The target is the A subunit of a type IIA topoisomerase (DNA gyrase/topo II, topoisomerase IV) from Euryarchaeota, possibly a single domain of it.

Target sequence: MGSYFRGDVLLAPLCIAPGRGQKTRPVVVLATRGRSDLVVSPVSGSPPFEGPVVPLSLTDFSEGGLALSGDSYLLTTRICTIRAADVVGKKGRLSEEAIRELLP

Starting nanobody, numbered sequentially along the chain: QVQLQESGGGLVQPGGSLRLSCAASGSISGFNALGWYRQAPGKQREQVATIMRRGRTFYADSVKGRFTISRDNAKNTVYLQMNSLKPEDTAVYYCNALNLLGEGGTENSWGQGTQVTVSS

Backbone model:
Amino acid sequence: MGSYFRGDVLLAPLCIAPGRGQKTRPVVVLATRGRSDLVVSPVSGSPPFEGPVVPLSLTDFSEGGLALSGDSYLLTTRICTIRAADVVGKKGRLSEEAIRELLP
Amino acid sequence: QVQLQESGGGLVQPGGSLRLSCAASGSISGFNALGWYRQAPGKQREQVATIMRRGRTFYADSVKGRFTISRDNAKNTVYLQMNSLKPEDTAVYYCNALNLLGEGGTENSWGQGTQVTVSS
């Protein structure tokens, strides 16, 4: 309960832009830090206006609760650390092959 | 930090082909992702093609079947072969090299861009 691992797809509150409040968004866990913190990347169906992305295909996700309608992107300019306690829920997980190929 | 320089852009008629090159100042073999992006006037920059460290490739739907990304690690060069070009492919094309560092850090480099114009 509250244990999350590299490759998990979660819903979590993130700050999207300066001066804006937090917004709950899908994220992929890139790493765990200590017992309480997660390094995450937001996932979007549209790349950001700037910055490089890591593309994901539908086949990179294990079966789970995350419904995607097409290609998705890790938003590498928005990688950040969140507390595990702030996670709203787990939506799914990347396949083990995708974790090895696409994540640090 | 690696430096990138694109070449191979130009003016071409619809249906034509171009090959873009992105020469790196150092080794490209260790980057997590190497990619081509483009920005047309009045539009946001979009991902065109990406090649991952282990060779897996991704393409935007608008270019699948027409464009091919490849790399030559010995020459530290990334290529984009563009066939069956259409006017909507007109854009400045940028090369990017991306590393995802441990603990959430990132490191990336962009080229200066090369103009591709597809027009009659």

All structures and outcomes described here are computed predictions, not experimental measurements.

The first mutant, M52S in CDR2, leaves predicted affinity about level with the starting design, which remains the reference. The methionine rests against target L102, whereas serine hydrogen-bonds to target E101. Binder R53 also gains hydrogen bonds to the target backbone, while binder R56 loses its salt bridge to E101. These gains and losses may simply cancel.

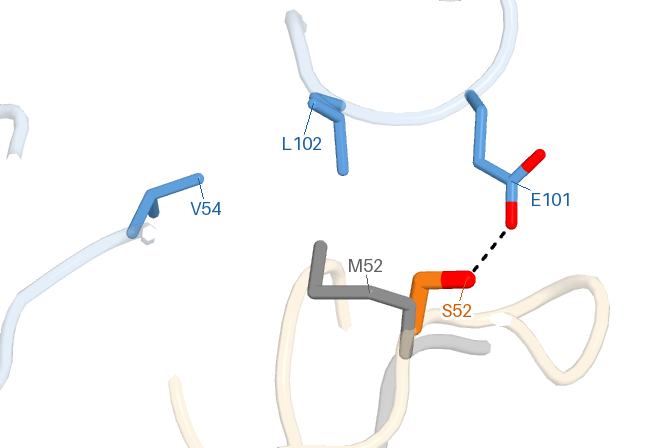
M52S beside target V54, E101 and L102, with the old side chain in gray, the new one in orange and target residues in blue. In every panel, a dashed line is a polar contact in that particular model; the text follows the consensus of the predictions, so the two can differ.

L98R, in CDR3, is a far poorer predicted binder and is dropped. The leucine lies against target P52, as do binder Y37, N96, N108 and W110. With arginine there is no reliable pose, so its contacts cannot be read. A plausible cause is that a long, charged side chain fits badly into the close packing around a proline ring.

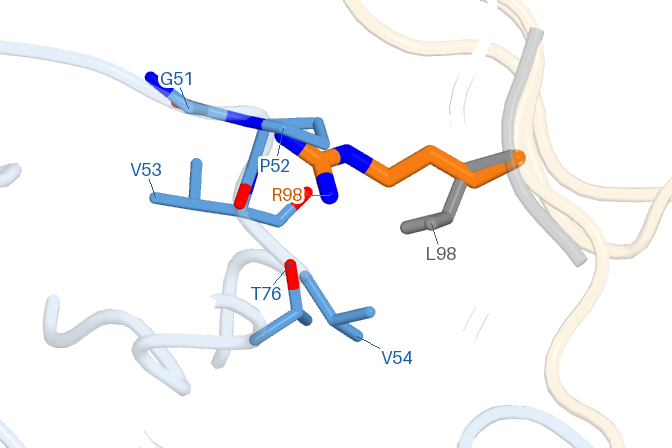
L98R overlaid on the reference pose, with target G51, P52, V53, V54 and T76.

The double substitution L98Y/L100Q scores far below the reference. Tyrosine still meets target P52 and reaches T77, while glutamine trades the leucine's contacts with target T76 and P104 for I79. The nanobody shifts: its Y37 loses both target P52 and a hydrogen bond to the V53 backbone, and its T50 leaves target P55. Extra bulk at 98 or polarity at 100 could be responsible, and neither is kept.

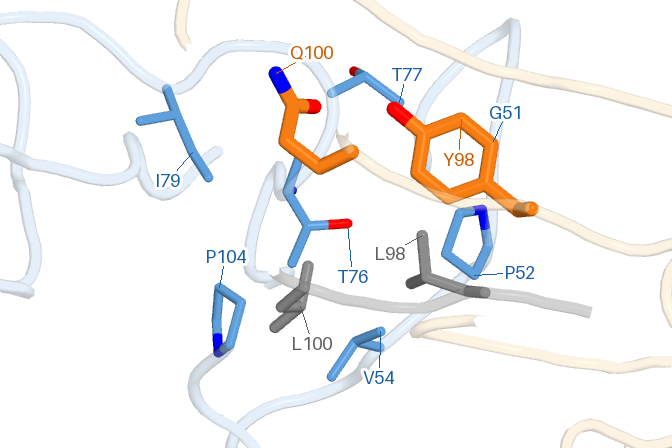
L98Y/L100Q with target P52, T76, T77, I79 and P104.

Y59F makes no appreciable difference to predicted affinity, and the reference stands. Either ring only grazes target D71, so the hydroxyl seems to contribute little. A new salt bridge from binder K64 to D71 brings no evident benefit.

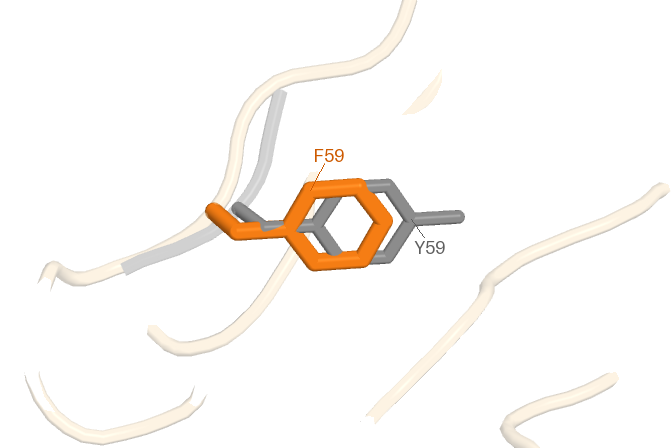
Y59F, with no target residue near enough to be drawn.

G102R/E103D, in CDR3, is a better predicted binder and becomes the reference. The glycine has no stable contact, but arginine hydrogen-bonds to the backbone of target P104 and lies against target R6, despite their like charges. At binder position 103, the salt bridge to target R33 gives way to a hydrogen bond from the binder's backbone. The loop may be better seated, though this mutant cannot show which substitution is responsible.

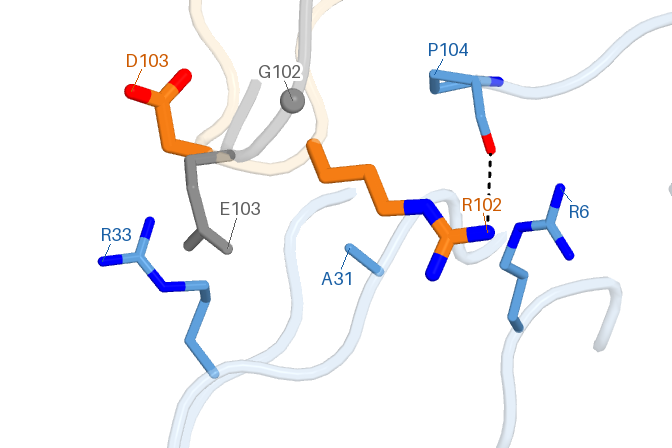
G102R/E103D with target R6, A31, R33 and P104.

Predicted affinity is much lower for N96V/L100V, which is discarded. V96 touches target G51 as well as the P52 that asparagine contacts, and V100 keeps target P104 but exchanges T76 for I79. The pose moves, and again binder Y37 loses target P52 and V53 while binder T50 loses P55. Both large losses with a shifted pose share this pattern, suggesting that these contacts mark the favored orientation.

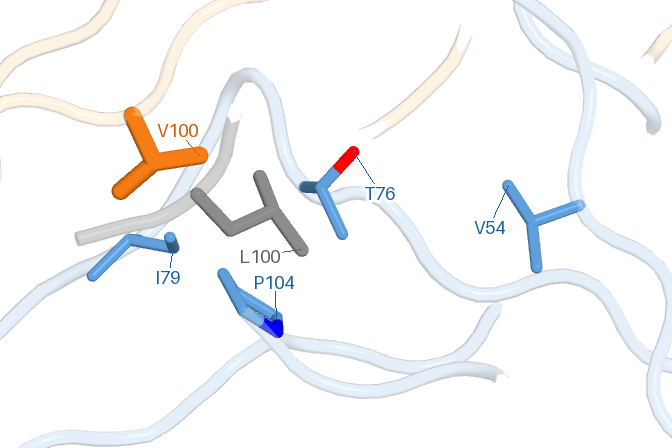
The L100V substitution of N96V/L100V, with target V54, T76, I79 and P104.

M52R raises predicted affinity and is carried forward, with G102R/E103D, as the new reference. Methionine offers only nonpolar contact with target V54 and L102. Arginine forms salt bridges with target D60 and E101 and hydrogen-bonds to the backbone of target P55. Binder R56 gives up its own bridge to E101, while binder N32 gains a hydrogen bond to that residue's backbone. Length and positive charge probably let arginine engage both carboxylates, which the short, neutral serine does not do.

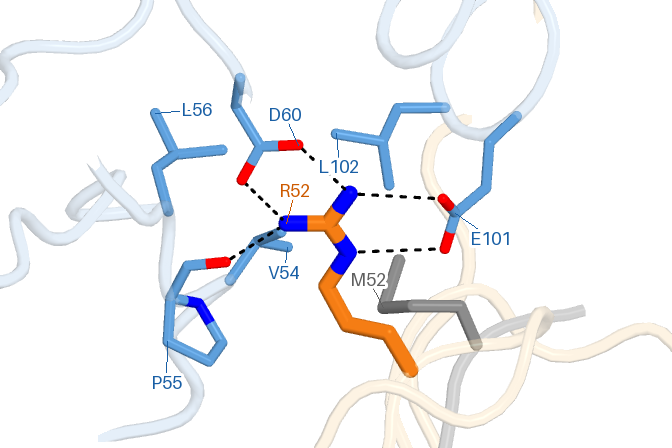
M52R with target V54, P55, D60, E101 and L102.

T50S/L100A is expected to hurt badly and is not adopted. Serine keeps the threonine's contact with target P55, but alanine touches target T76 in place of V54, where the leucine now sits. Binder R102 also loses its hydrogen bond to target P104. Both substitutions remove nonpolar bulk, so looser packing is a reasonable inference, although the blame cannot be divided.

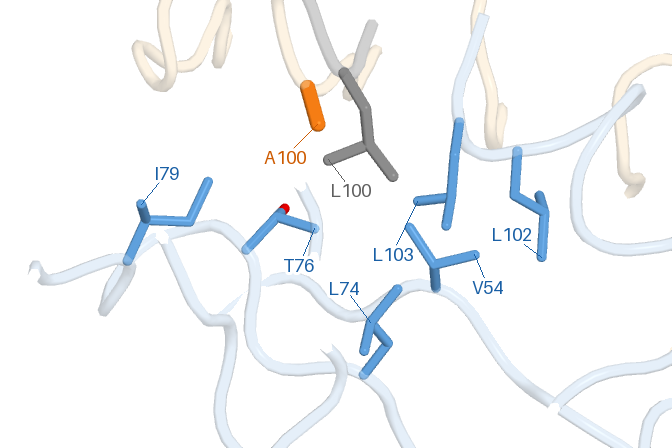
The L100A substitution of T50S/L100A, with target V54, L74, T76 and L102.

With R53I, the nanobody scores about the same, so arginine stays. Isoleucine remains against target E101, but the hydrogen bonds from binder positions 53 and 54 to that residue disappear. They appear dispensable, at least with R52 in place.

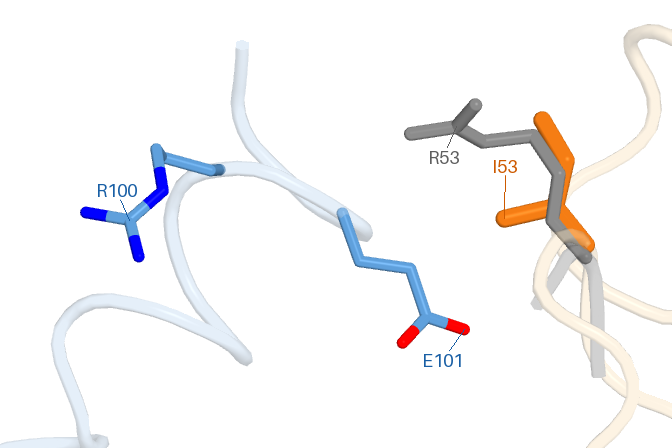
R53I with target R100 and E101.

F58Y/R102E is expected to be neither a stronger nor a weaker binder, and the reference is unchanged. Tyrosine keeps the ring's contacts with target P55, L56 and D71 and hydrogen-bonds to S57. Glutamate loses the hydrogen bond to target P104 and only brushes the nearby surface. It removes the like-charge pairing with target R6 but forms no salt bridge, so charge here seems to matter little, unless the two substitutions offset each other.

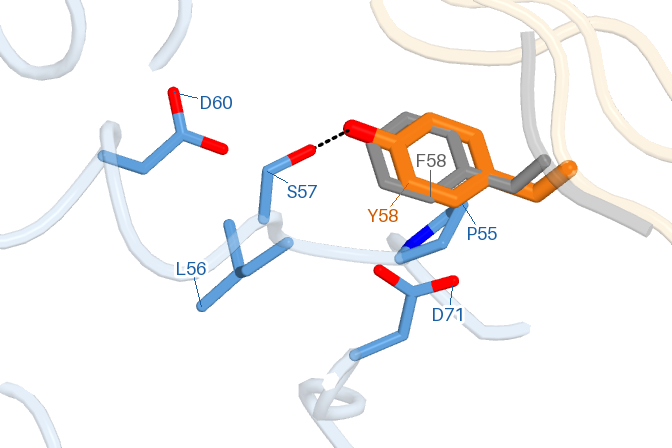
The F58Y substitution of F58Y/R102E, with target P55, L56, S57 and D71.

Predicted affinity holds steady with R56T/L100I, which is not taken forward. Threonine loses the arginine's hydrogen bonds to target S57 and T59 and finds no lasting replacement. Isoleucine contacts target L30 instead of V54, and binder W110 loses target G51. The R56 hydrogen bonds look optional, and position 100 apparently accepts another branched hydrophobic residue.

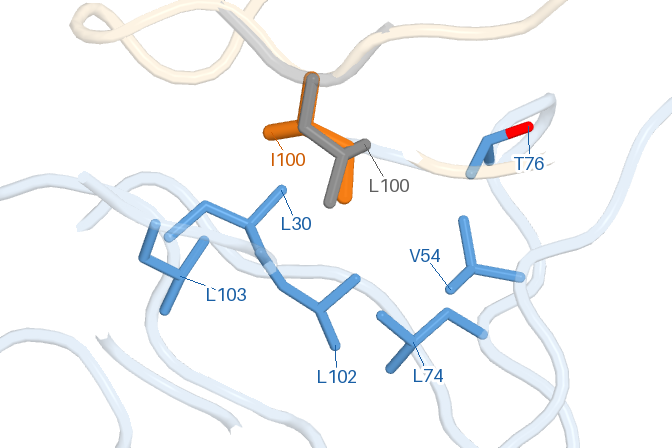
The L100I substitution of R56T/L100I, with target L30, V54, L74 and L102.

R54S/R102G scores level with the reference and is set aside. Serine retains the hydrogen bond from the binder's backbone to target E101, which needs no particular side chain. Glycine gives up the bond to target P104 and barely reaches R6 and A31. Since this restores the starting residue, R102 may not be essential to the gain from G102R/E103D, although the accompanying R54S and the presence of R52 leave that uncertain.

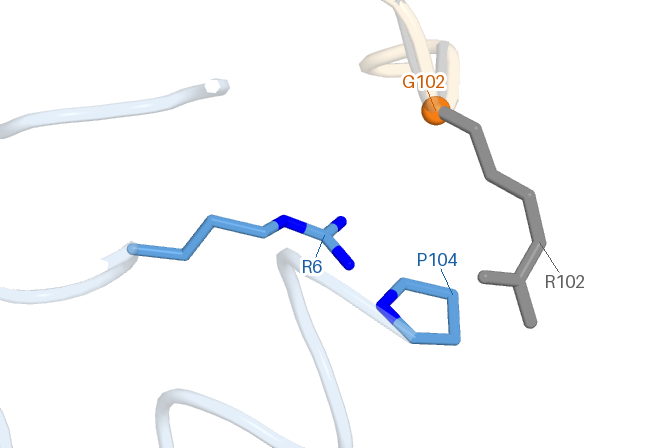
The R102G substitution of R54S/R102G, with target R6 and P104.

R52F is expected to be a weaker binder, and arginine is retained. The ring lies against target V54, P55, E101 and L102, but cannot supply the salt bridges to D60 and E101 or the hydrogen bond to P55. Binder N32 also loses its target contacts. Together with methionine and serine, this suggests that the site rewards a long cation more than nonpolar coverage or a small polar group.

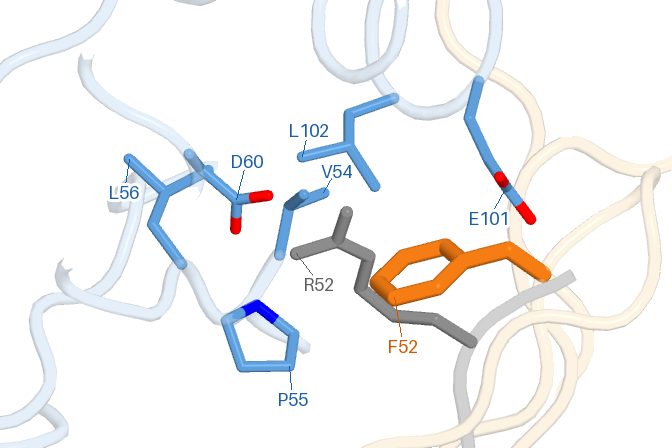
R52F with target V54, P55, D60, E101 and L102.

R54F is expected neither to help nor to hurt, so the reference stays. Phenylalanine preserves the backbone hydrogen bond to target E101 and spreads along the helix to E97 and R100. Neither this added contact nor the removal of a positive charge pays off. Arginine, serine and phenylalanine all seem acceptable, consistent with a position that works mainly through its backbone.

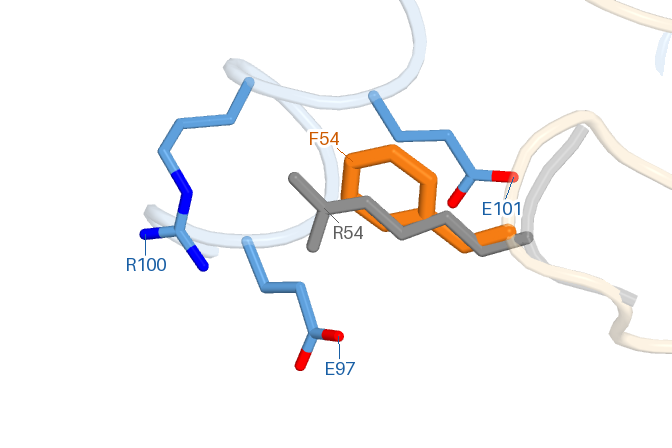
R54F with target E97, R100 and E101.

T50I/L100V is a comparable predicted binder and does not replace the reference. Isoleucine keeps the contact with target P55, and valine meets target L30 instead of V54. Binder R45 and Q47 gain hydrogen bonds to the backbone of target E50 and F49, while binder Q44, N96 and W110 lose contacts along the same loop. Valine at 100 is therefore tolerable in this setting. That casts suspicion on N96V in the earlier pair, though R52 or I50 could be compensating here.

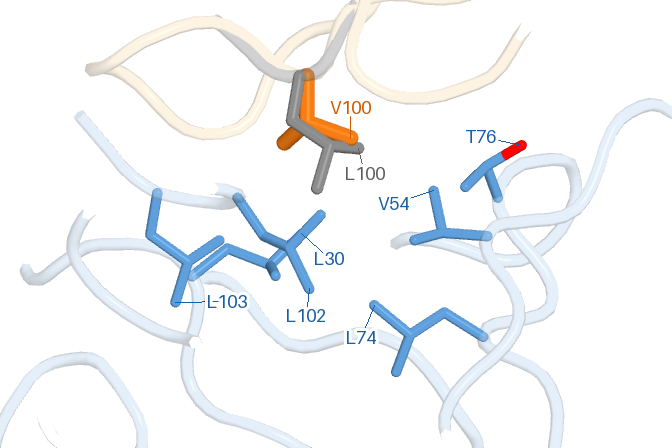
The L100V substitution of T50I/L100V, with target L30, V54, L74 and L102.

L100I/R102Y leaves predicted affinity essentially unchanged and is not kept. Isoleucine again contacts target L30 rather than V54, and tyrosine lies against target R6 without the arginine's hydrogen bond to P104. Position 102 thus appears to accommodate positive, negative, aromatic or absent side chains, though each was tried alongside another substitution.

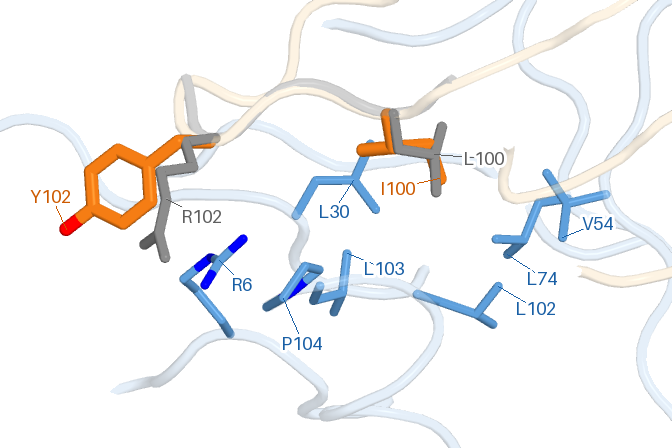
L100I/R102Y with target R6, L30, V54 and P104.

The best design overall is M52R/G102R/E103D, a far better predicted binder than the starting nanobody, with a confidently modelled interface.

Final sequence: QVQLQESGGGLVQPGGSLRLSCAASGSISGFNALGWYRQAPGKQREQVATIRRRGRTFYADSVKGRFTISRDNAKNTVYLQMNSLKPEDTAVYYCNALNLLRDGGTENSWGQGTQVTVSS

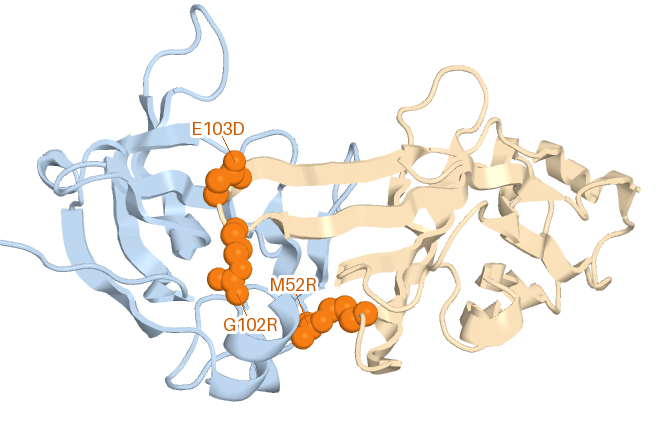
The final complex, with the target in pale blue, the binder in pale orange and side chains that differ from the start as orange spheres.

The predictions favor a binder that wraps the target's F49 to P55 stretch and places a positive charge between its D60 and E101. Arginine at binder position 52 supplies that charge and is the only substitution shown to improve the prediction by itself. Around target P52, the favored arrangement keeps binder Y37, N96, L98, N108 and W110, with Y37 hydrogen-bonded to the target V53 backbone. Threonine or isoleucine at binder position 50 and phenylalanine or tyrosine at 58 suit target P55, while leucine, isoleucine or, in one setting, valine at 100 suits the hydrophobic surface at target V54 and L30. Binder R102/D103 is favored as a pair, although 102 looks permissive, as do 53, 54, 56 and 59.

The predictions argue against arginine at binder position 98 and against replacing R52 with a neutral residue. They also disfavor L98Y/L100Q, N96V/L100V and T50S/L100A as combinations, and counsel caution with any change that pulls binder Y37 and T50 away from target P52, V53 and P55.